# Fitting an antibody to an iron-sulfur cluster assembly protein

How does an antibody grip a surface where oily side chains sit among acids and bases? Hydrophobic groups favor burial, while charges that give up their water need a partner in return. That is the problem posed by this iron-sulfur cluster assembly protein from Desmospora, or possibly one domain of it.

Target: MEVIIEPNTHQRLMECRPTTDAALRLAALHEGCGCGATLLYEMNWDLPQPDDLRQEVGSITVVVDRESALYFDSTLQVEHLPDANGFSLKSANQIYLSNTAL

Starting antibody Fv: VH: EVQLLESGGGLVQPGGSLRLSCAASGFTFSNVLMSWVRQAPGKGLELVSDIWIFGSNPATYYSDSVKDRFTISRDDSKNTLYLQMNSLRAEDTAVYYCTVQGKADRQYWGQGTLVTVSS VL: DIQLTQSPSSLSASVGDRVTITCRASQSLEFKGGYSLHWYQQKPGKAPKLLIYRASSLQSGVPSRFSGSGSGTDFTLTISSLQPEDFATYYCQHFSNTSFTFGGGTKVEIK

Here is the predicted structure of the unmutated complex.
Amino acid sequence: MEVIIEPNTHQRLMECRPTTDAALRLAALHEGCGCGATLLYEMNWDLPQPDDLRQEVGSITVVVDRESALYFDSTLQVEHLPDANGFSLKSANQIYLSNTAL
Amino acid sequence: EVQLLESGGGLVQPGGSLRLSCAASGFTFSNVLMSWVRQAPGKGLELVSDIWIFGSNPATYYSDSVKDRFTISRDDSKNTLYLQMNSLRAEDTAVYYCTVQGKADRQYWGQGTLVTVSS
Amino acid sequence: DIQLTQSPSSLSASVGDRVTITCRASQSLEFKGGYSLHWYQQKPGKAPKLLIYRASSLQSGVPSRFSGSGSGTDFTLTISSLQPEDFATYYCQHFSNTSFTFGGGTKVEIK
Repeated sequence: MEVIIEPNTHQRLMECRPTTDAALRLAALHEGCGCGATLLYEMNWDLPQPDDLRQEVGSITVVVDRESALYFDSTLQVEHLPDANGFSLKSANQIYLSNTAL
Repeated sequence: EVQLLESGGGLVQPGGSLRLSCAASGFTFSNVLMSWVRQAPGKGLELVSDIWIFGSNPATYYSDSVKDRFTISRDDSKNTLYLQMNSLRAEDTAVYYCTVQGKADRQYWGQGTLVTVSS
Repeated sequence: DIQLTQSPSSLSASVGDRVTITCRASQSLEFKGGYSLHWYQQKPGKAPKLLIYRASSLQSGVPSRFSGSGSGTDFTLTISSLQPEDFATYYCQHFSNTSFTFGGGTKVEIK
């Protein structure tokens, strides 16, 4: 899995990062009663864990747990949305998050 | 159609080495967990090793029983998974399965290759 | 590491019987709102086949007589009406950030 962050988005992420130790966590969460669980996606700042899959994108560390990784496509793009003051997470095939605050 | 074909099994003496290969076809190697799982005769299933590619770096796992003796690798340009097995012991005797786990809990298994470690 | 304990280790049943197999984890398998507990069927000389994923979801092409339930540490595979082709060994399996492990298996023999 490869995460793409364009220079403008990268700069904005650096401005939003709460600490120098914080990583950008991508997660897939299972929500439901067990009769048809829905996947919810998350992108948040978090501390890296020892078992995380880890990738450096410029000065941003991206982390994902091994189970969540199965639910993302091979190439992901994080984009800053200036008008919404938020970020999107998507692939060529799917929008995981149309707008989320960091 | 997804296909996994293991090769490289055979009879080997204790202390010997073998290299297993798993040729994969019918899917892209992006965001898949590839694993070697073994089954000793009359026994259950045991994870041997698994591997991810995340960015440019492989993330690998080894069971304690094979750590420092076995090395997993993958060549995504050839869609091939490898297991280098060194310092083989009688307890390594098993059928070795190649497995791929992808998005939405899609799982694929090869038919296995037999490794027999016997003096 | 998470350990999975299956019971019984073997059983014999007649065609048409309801069969229940249990899998107990050494700690809760809840992670990010779900359970990564899977059930496999293995027939002699064959690779394992996925039946149930994420505790209760039926894999495509698997007969509806197979079902999974459970939460936390306790999980169950049920065969509502045993058929002759269901003679096999059944494994539970957990995959998570920290673990990829199998239960010891349950051999189902048909009388």

Numbering is sequential along each chain. Antibody residues are marked heavy-chain or light-chain, and all others are the target's. Every structure and outcome here is computed, with no assay behind it. Each mutant is made from, and compared with, the best design so far, called the reference.

## The light chain around D65 and R66

Light-chain F31 rests against D65, light-chain G33 grazes H30, and heavy-chain L33 grazes R66. What happens with heavy-chain L33F + light-chain F31K + light-chain G33A?

Prediction: computed binding goes down. The mutant has no reliable docked position, so no contacts explain the drop.

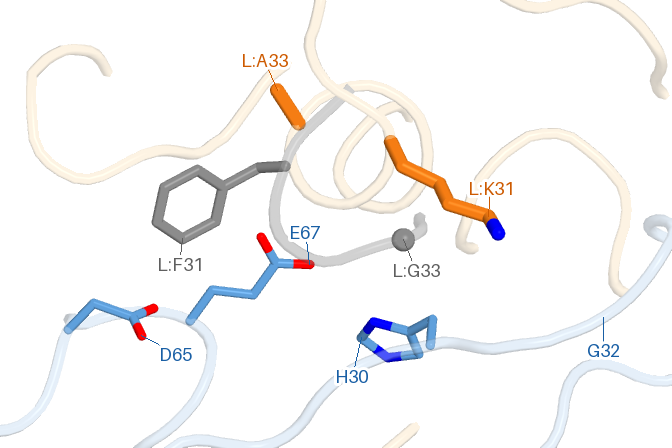
Light-chain G33A and F31K overlaid on the earlier pose near H30, D65 and E67, with old side chains gray, new ones orange and target residues blue. In every panel, a dashed line is a polar contact in that particular model; only those that persist from model to model count as bonds in the text.

Light-chain K32 lies against A27, L29 and D65, with a backbone hydrogen bond to H30. Does K32R make a difference?

Prediction: computed binding goes up, and this mutant becomes the reference. Arginine keeps those contacts and adds a salt bridge to D65. Its broad charged tip probably reaches the acid better, outweighing the like charge of nearby R25.

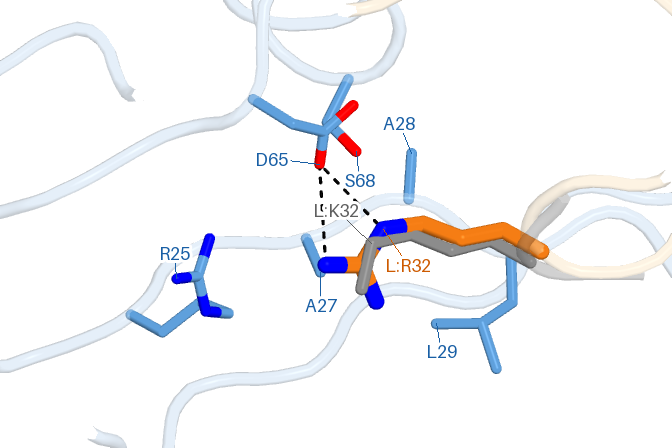
Light-chain K32R with R25, A27, L29 and D65.

Light-chain F95 sits against R66 and the helix residues E67 and L70. How does F95Y fare?

Prediction: down goes computed binding. Tyrosine only brushes those residues, suggesting that the added hydroxyl disturbs the ring's fit.

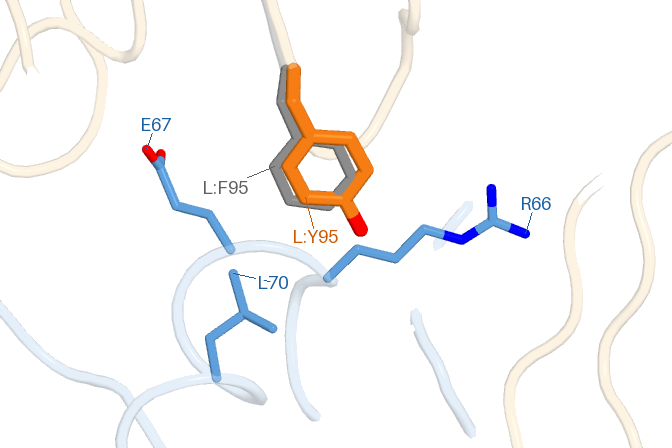
Light-chain F95Y with R66, E67 and L70.

## The helix and the neighboring strands

Heavy-chain W52 covers L53, A69 and L70, heavy-chain A104 grazes Y71, and light-chain F31 meets D65 and E67. What about heavy-chain W52M + heavy-chain A104W + light-chain F31H?

Prediction: computed binding rises sharply, giving a new reference. Methionine keeps the old contacts and adds R66. The new tryptophan reaches H30, A37, L39 and Y71, while histidine hydrogen-bonds to D65. Added hydrophobic burial and a polar partner for the acid could both help, but no swap is tested alone.

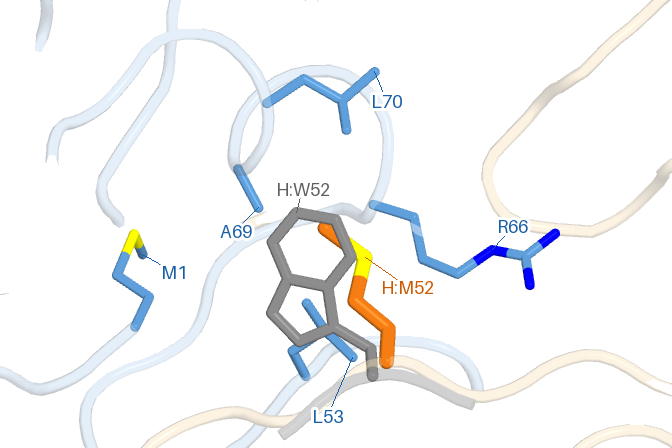
Heavy-chain W52M with L53, R66, A69 and L70.

Heavy-chain F54 nestles among M1, V3, L53, R54, Q55, V62 and V64. Can F54L do the same job?

Prediction: computed binding falls steeply. Leucine loses V3, V62 and V64. It is hydrophobic too, but probably lacks the length and flat shape to fill this pocket.

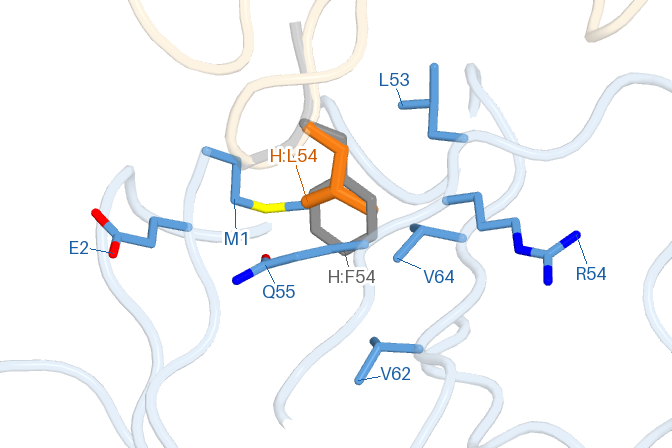
Heavy-chain F54L with M1, L53, R54, Q55, V62 and V64.

Heavy-chain L33 skims R66 and L70, light-chain R32 pairs with D65, and light-chain F95 lies on R66, E67 and L70. Where does heavy-chain L33G + light-chain R32E + light-chain F95L lead?

Prediction: a large drop in computed binding, with no dependable pose. Putting an acid beside D65 is a plausible cause, though the other swaps both remove hydrophobic bulk.

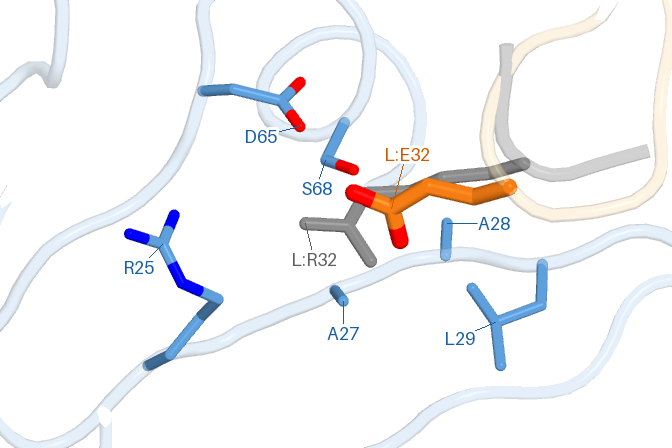
Light-chain R32E with R25, A27, L29 and D65.

Heavy-chain G102 makes only glancing contact with L70. What does G102M do?

Prediction: computed binding goes down. Methionine comes no closer to packing on L70, and neighboring heavy-chain K103 leaves L70 and Y71 while pairing with D73. The long side chain may shift the loop, but the contacts give no clear explanation.

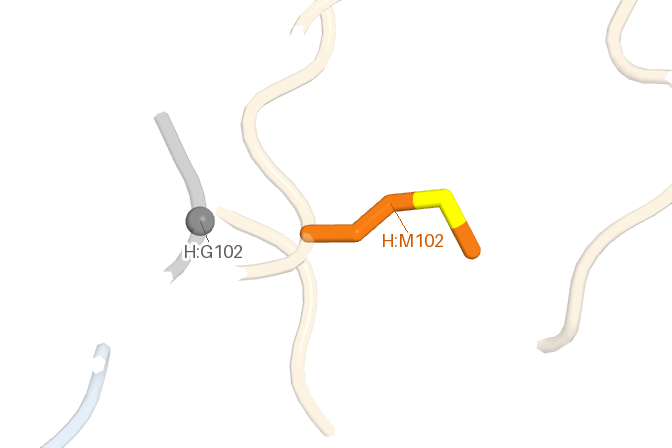
Heavy-chain G102M, with the old binder overlaid on the new pose and no target residue near enough to draw.

## The target's N-terminus and the surrounding rim

Heavy-chain G55 forms a backbone hydrogen bond with M1. What follows from G55Y?

Prediction: computed binding declines. The bond survives and tyrosine reaches E2 and Q55, but heavy-chain F54 loses V62. A side chain here may nudge the adjacent ring out of its best seat.

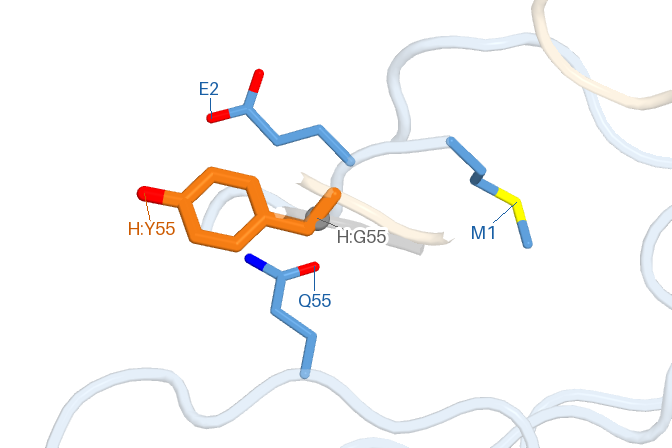
Heavy-chain G55Y with M1, E2 and Q55.

Heavy-chain S30 brushes M1 and S74, heavy-chain F54 fills its pocket, and light-chain R54 hydrogen-bonds to H30 and Y71. How does heavy-chain S30A + heavy-chain F54Y + light-chain R54K compare?

Prediction: computed binding goes far down. Alanine settles against S74, lysine bonds only to H30, and tyrosine misses the same valines that leucine did. A hydroxyl may be unwelcome among them, although the swaps cannot be separated.

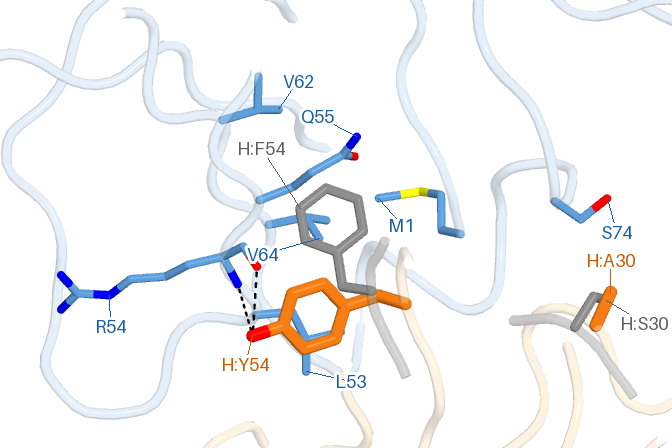
Heavy-chain F54Y and S30A with M1, L53, V62, V64 and S74.

Heavy-chain M52 touches L53, R66, A69 and L70, and heavy-chain W104 touches H30, A37, L39 and Y71. Light-chain N97 meets D51 and D65 and hydrogen-bonds with R66. What comes of heavy-chain M52K + heavy-chain W104F + light-chain N97W?

Prediction: computed binding drops heavily, and no trustworthy complex emerges. Lysine near R66, a smaller ring and a bulky replacement for asparagine are all possible causes.

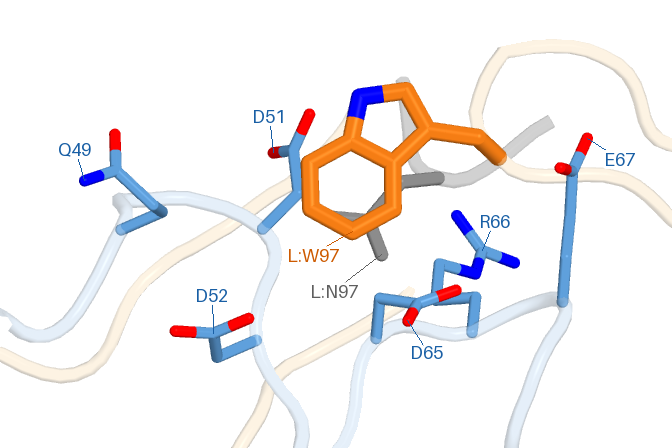
Light-chain N97W with D51, D65, R66 and E67.

Heavy-chain N31 touches M1 and bonds to the F72 backbone, heavy-chain F54 occupies its pocket, and light-chain S56 has no lasting contact. What is the effect of heavy-chain N31S + heavy-chain F54V + light-chain S56Q?

Prediction: computed binding is much lower. Serine bonds to the backbone of F72 and D73, and glutamine grazes C33. Valine retains only L53 and V64, so an underfilled pocket is a likely contributor, as with leucine.

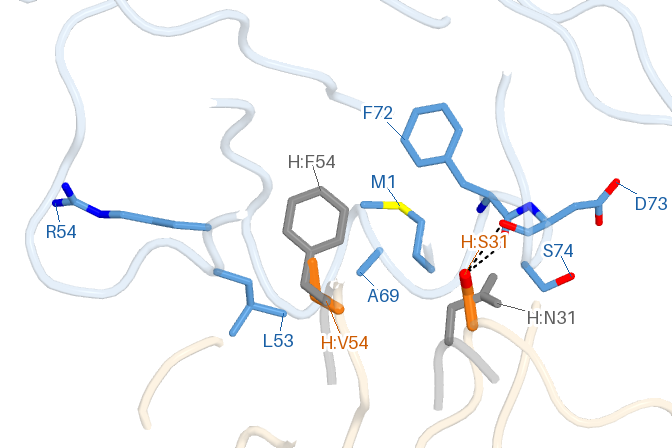
Heavy-chain F54V and N31S with L53, F72 and D73.

Heavy-chain G55 bonds to M1, light-chain F95 covers R66, E67 and L70, and light-chain S99 skims R66. What results from heavy-chain G55A + light-chain F95T + light-chain S99D?

Prediction: computed binding takes a steep fall. Neither threonine nor aspartate holds a contact. Alanine keeps the M1 bond and touches Q55, but heavy-chain F54 again loses V62. Poorer packing at both ring sites may be responsible.

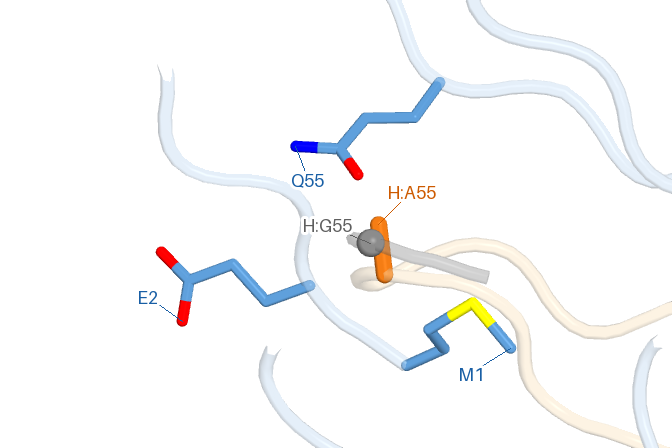
Heavy-chain G55A with M1, E2 and Q55.

## The F72 loop and the helix beside it

Heavy-chain N31 lies against M1 and hydrogen-bonds to the F72 backbone. How does N31Y turn out?

Prediction: computed binding goes down. Tyrosine finds no steady partner, and contacts elsewhere with A69, L70 and D65 slip. Its bulk may be awkward here, though the lost contacts alone do not settle the cause.

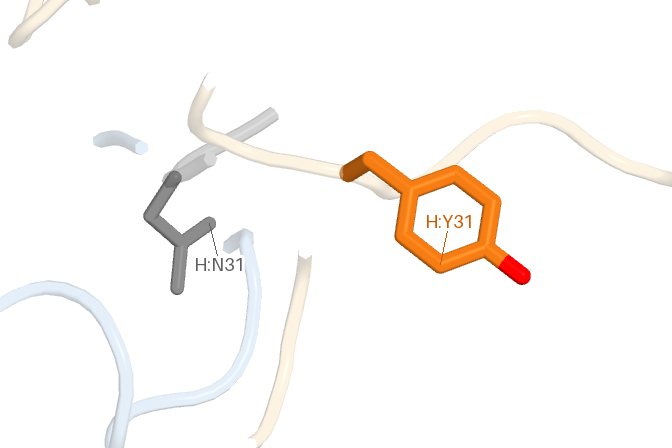
Heavy-chain N31Y, with the old binder overlaid on the new pose and no target residue within drawing range.

Besides N31 at M1 and F72, the heavy chain has I53 backbone-bonded to M1 and G102 grazing L70. What about heavy-chain N31P + I53V + G102A?

Prediction: computed binding improves, and this is the new reference. Proline has no steady contact, so the asparagine's hydrogen bond appears dispensable. Valine keeps the M1 bond, and alanine brushes A69, L70 and F72. Nearby, heavy-chain Q101 gains L70 and heavy-chain K103 moves from L70 and Y71 to F72. Proline and alanine might stiffen their loops, but the contacts do not single out a cause.

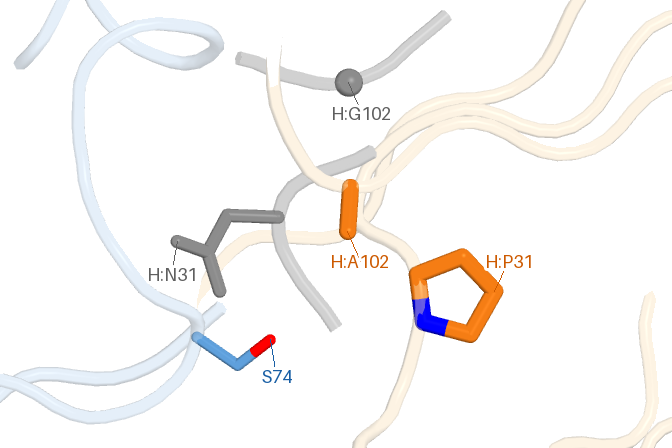
Heavy-chain N31P and G102A near S74, with the old binder overlaid on the new pose.

Heavy-chain M52 now rests on L53 and R66, heavy-chain Q101 on L70, and light-chain S36 just reaches E67. How does heavy-chain M52Q + heavy-chain Q101V + light-chain S36H do?

Prediction: computed binding goes down a long way. Glutamine adds hydrogen bonds to R66, histidine bonds to E67, and valine keeps L70. However, heavy-chain F54 loses E2 and V63, and heavy-chain N57 loses its bond to the R54 backbone. The new polar contacts may not repay the cost of shedding water and shifting this loop.

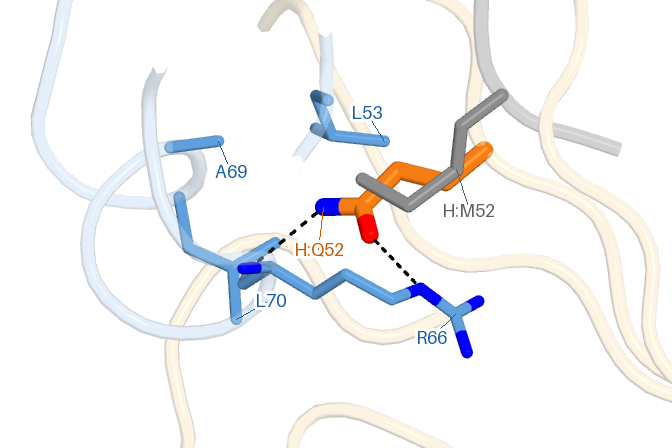
Heavy-chain M52Q with L53, R66, A69 and L70.

## What this target wants

The best design carries heavy-chain N31P + W52M + I53V + G102A + A104W and light-chain F31H + K32R. Its computed binding is far above the start, with a confidently predicted interface.

Final antibody: VH: EVQLLESGGGLVQPGGSLRLSCAASGFTFSPVLMSWVRQAPGKGLELVSDIMVFGSNPATYYSDSVKDRFTISRDDSKNTLYLQMNSLRAEDTAVYYCTVQAKWDRQYWGQGTLVTVSS VL: DIQLTQSPSSLSASVGDRVTITCRASQSLEHRGGYSLHWYQQKPGKAPKLLIYRASSLQSGVPSRFSGSGSGTDFTLTISSLQPEDFATYYCQHFSNTSFTFGGGTKVEIK

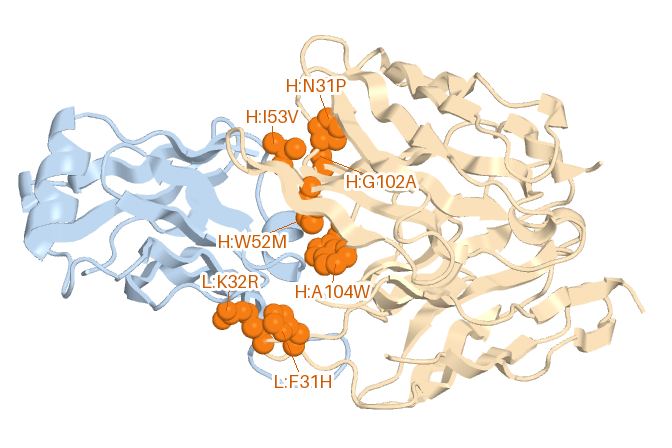
The final complex, with the target pale blue, the binder pale orange and side chains that differ from the start as orange spheres.

The predictions favor phenylalanine at heavy-chain 54, reaching V3, V62 and V64, with glycine at heavy-chain 55 and backbone bonds to M1 on either side of the ring. They also favor phenylalanine at light-chain 95 against R66 and L70, and arginine at light-chain 32 paired with D65.

Heavy-chain M52 on L53, heavy-chain W104 along L70 and Y71, and light-chain H31 bonded to D65 are favored as a set. Salt bridges from heavy-chain D50 to R66 and heavy-chain K103 to D73 complete the picture, though neither is tested by a swap.

The predictions argue against shrinking either phenylalanine or giving it a hydroxyl, and against bulky residues at heavy-chain 31, 55 or 102. Less certainly, they discourage an acid facing D65 or a polar residue at heavy-chain 52. Added hydrogen bonds are no guarantee of better computed binding here, so preserve the fit of the hydrophobic anchors first.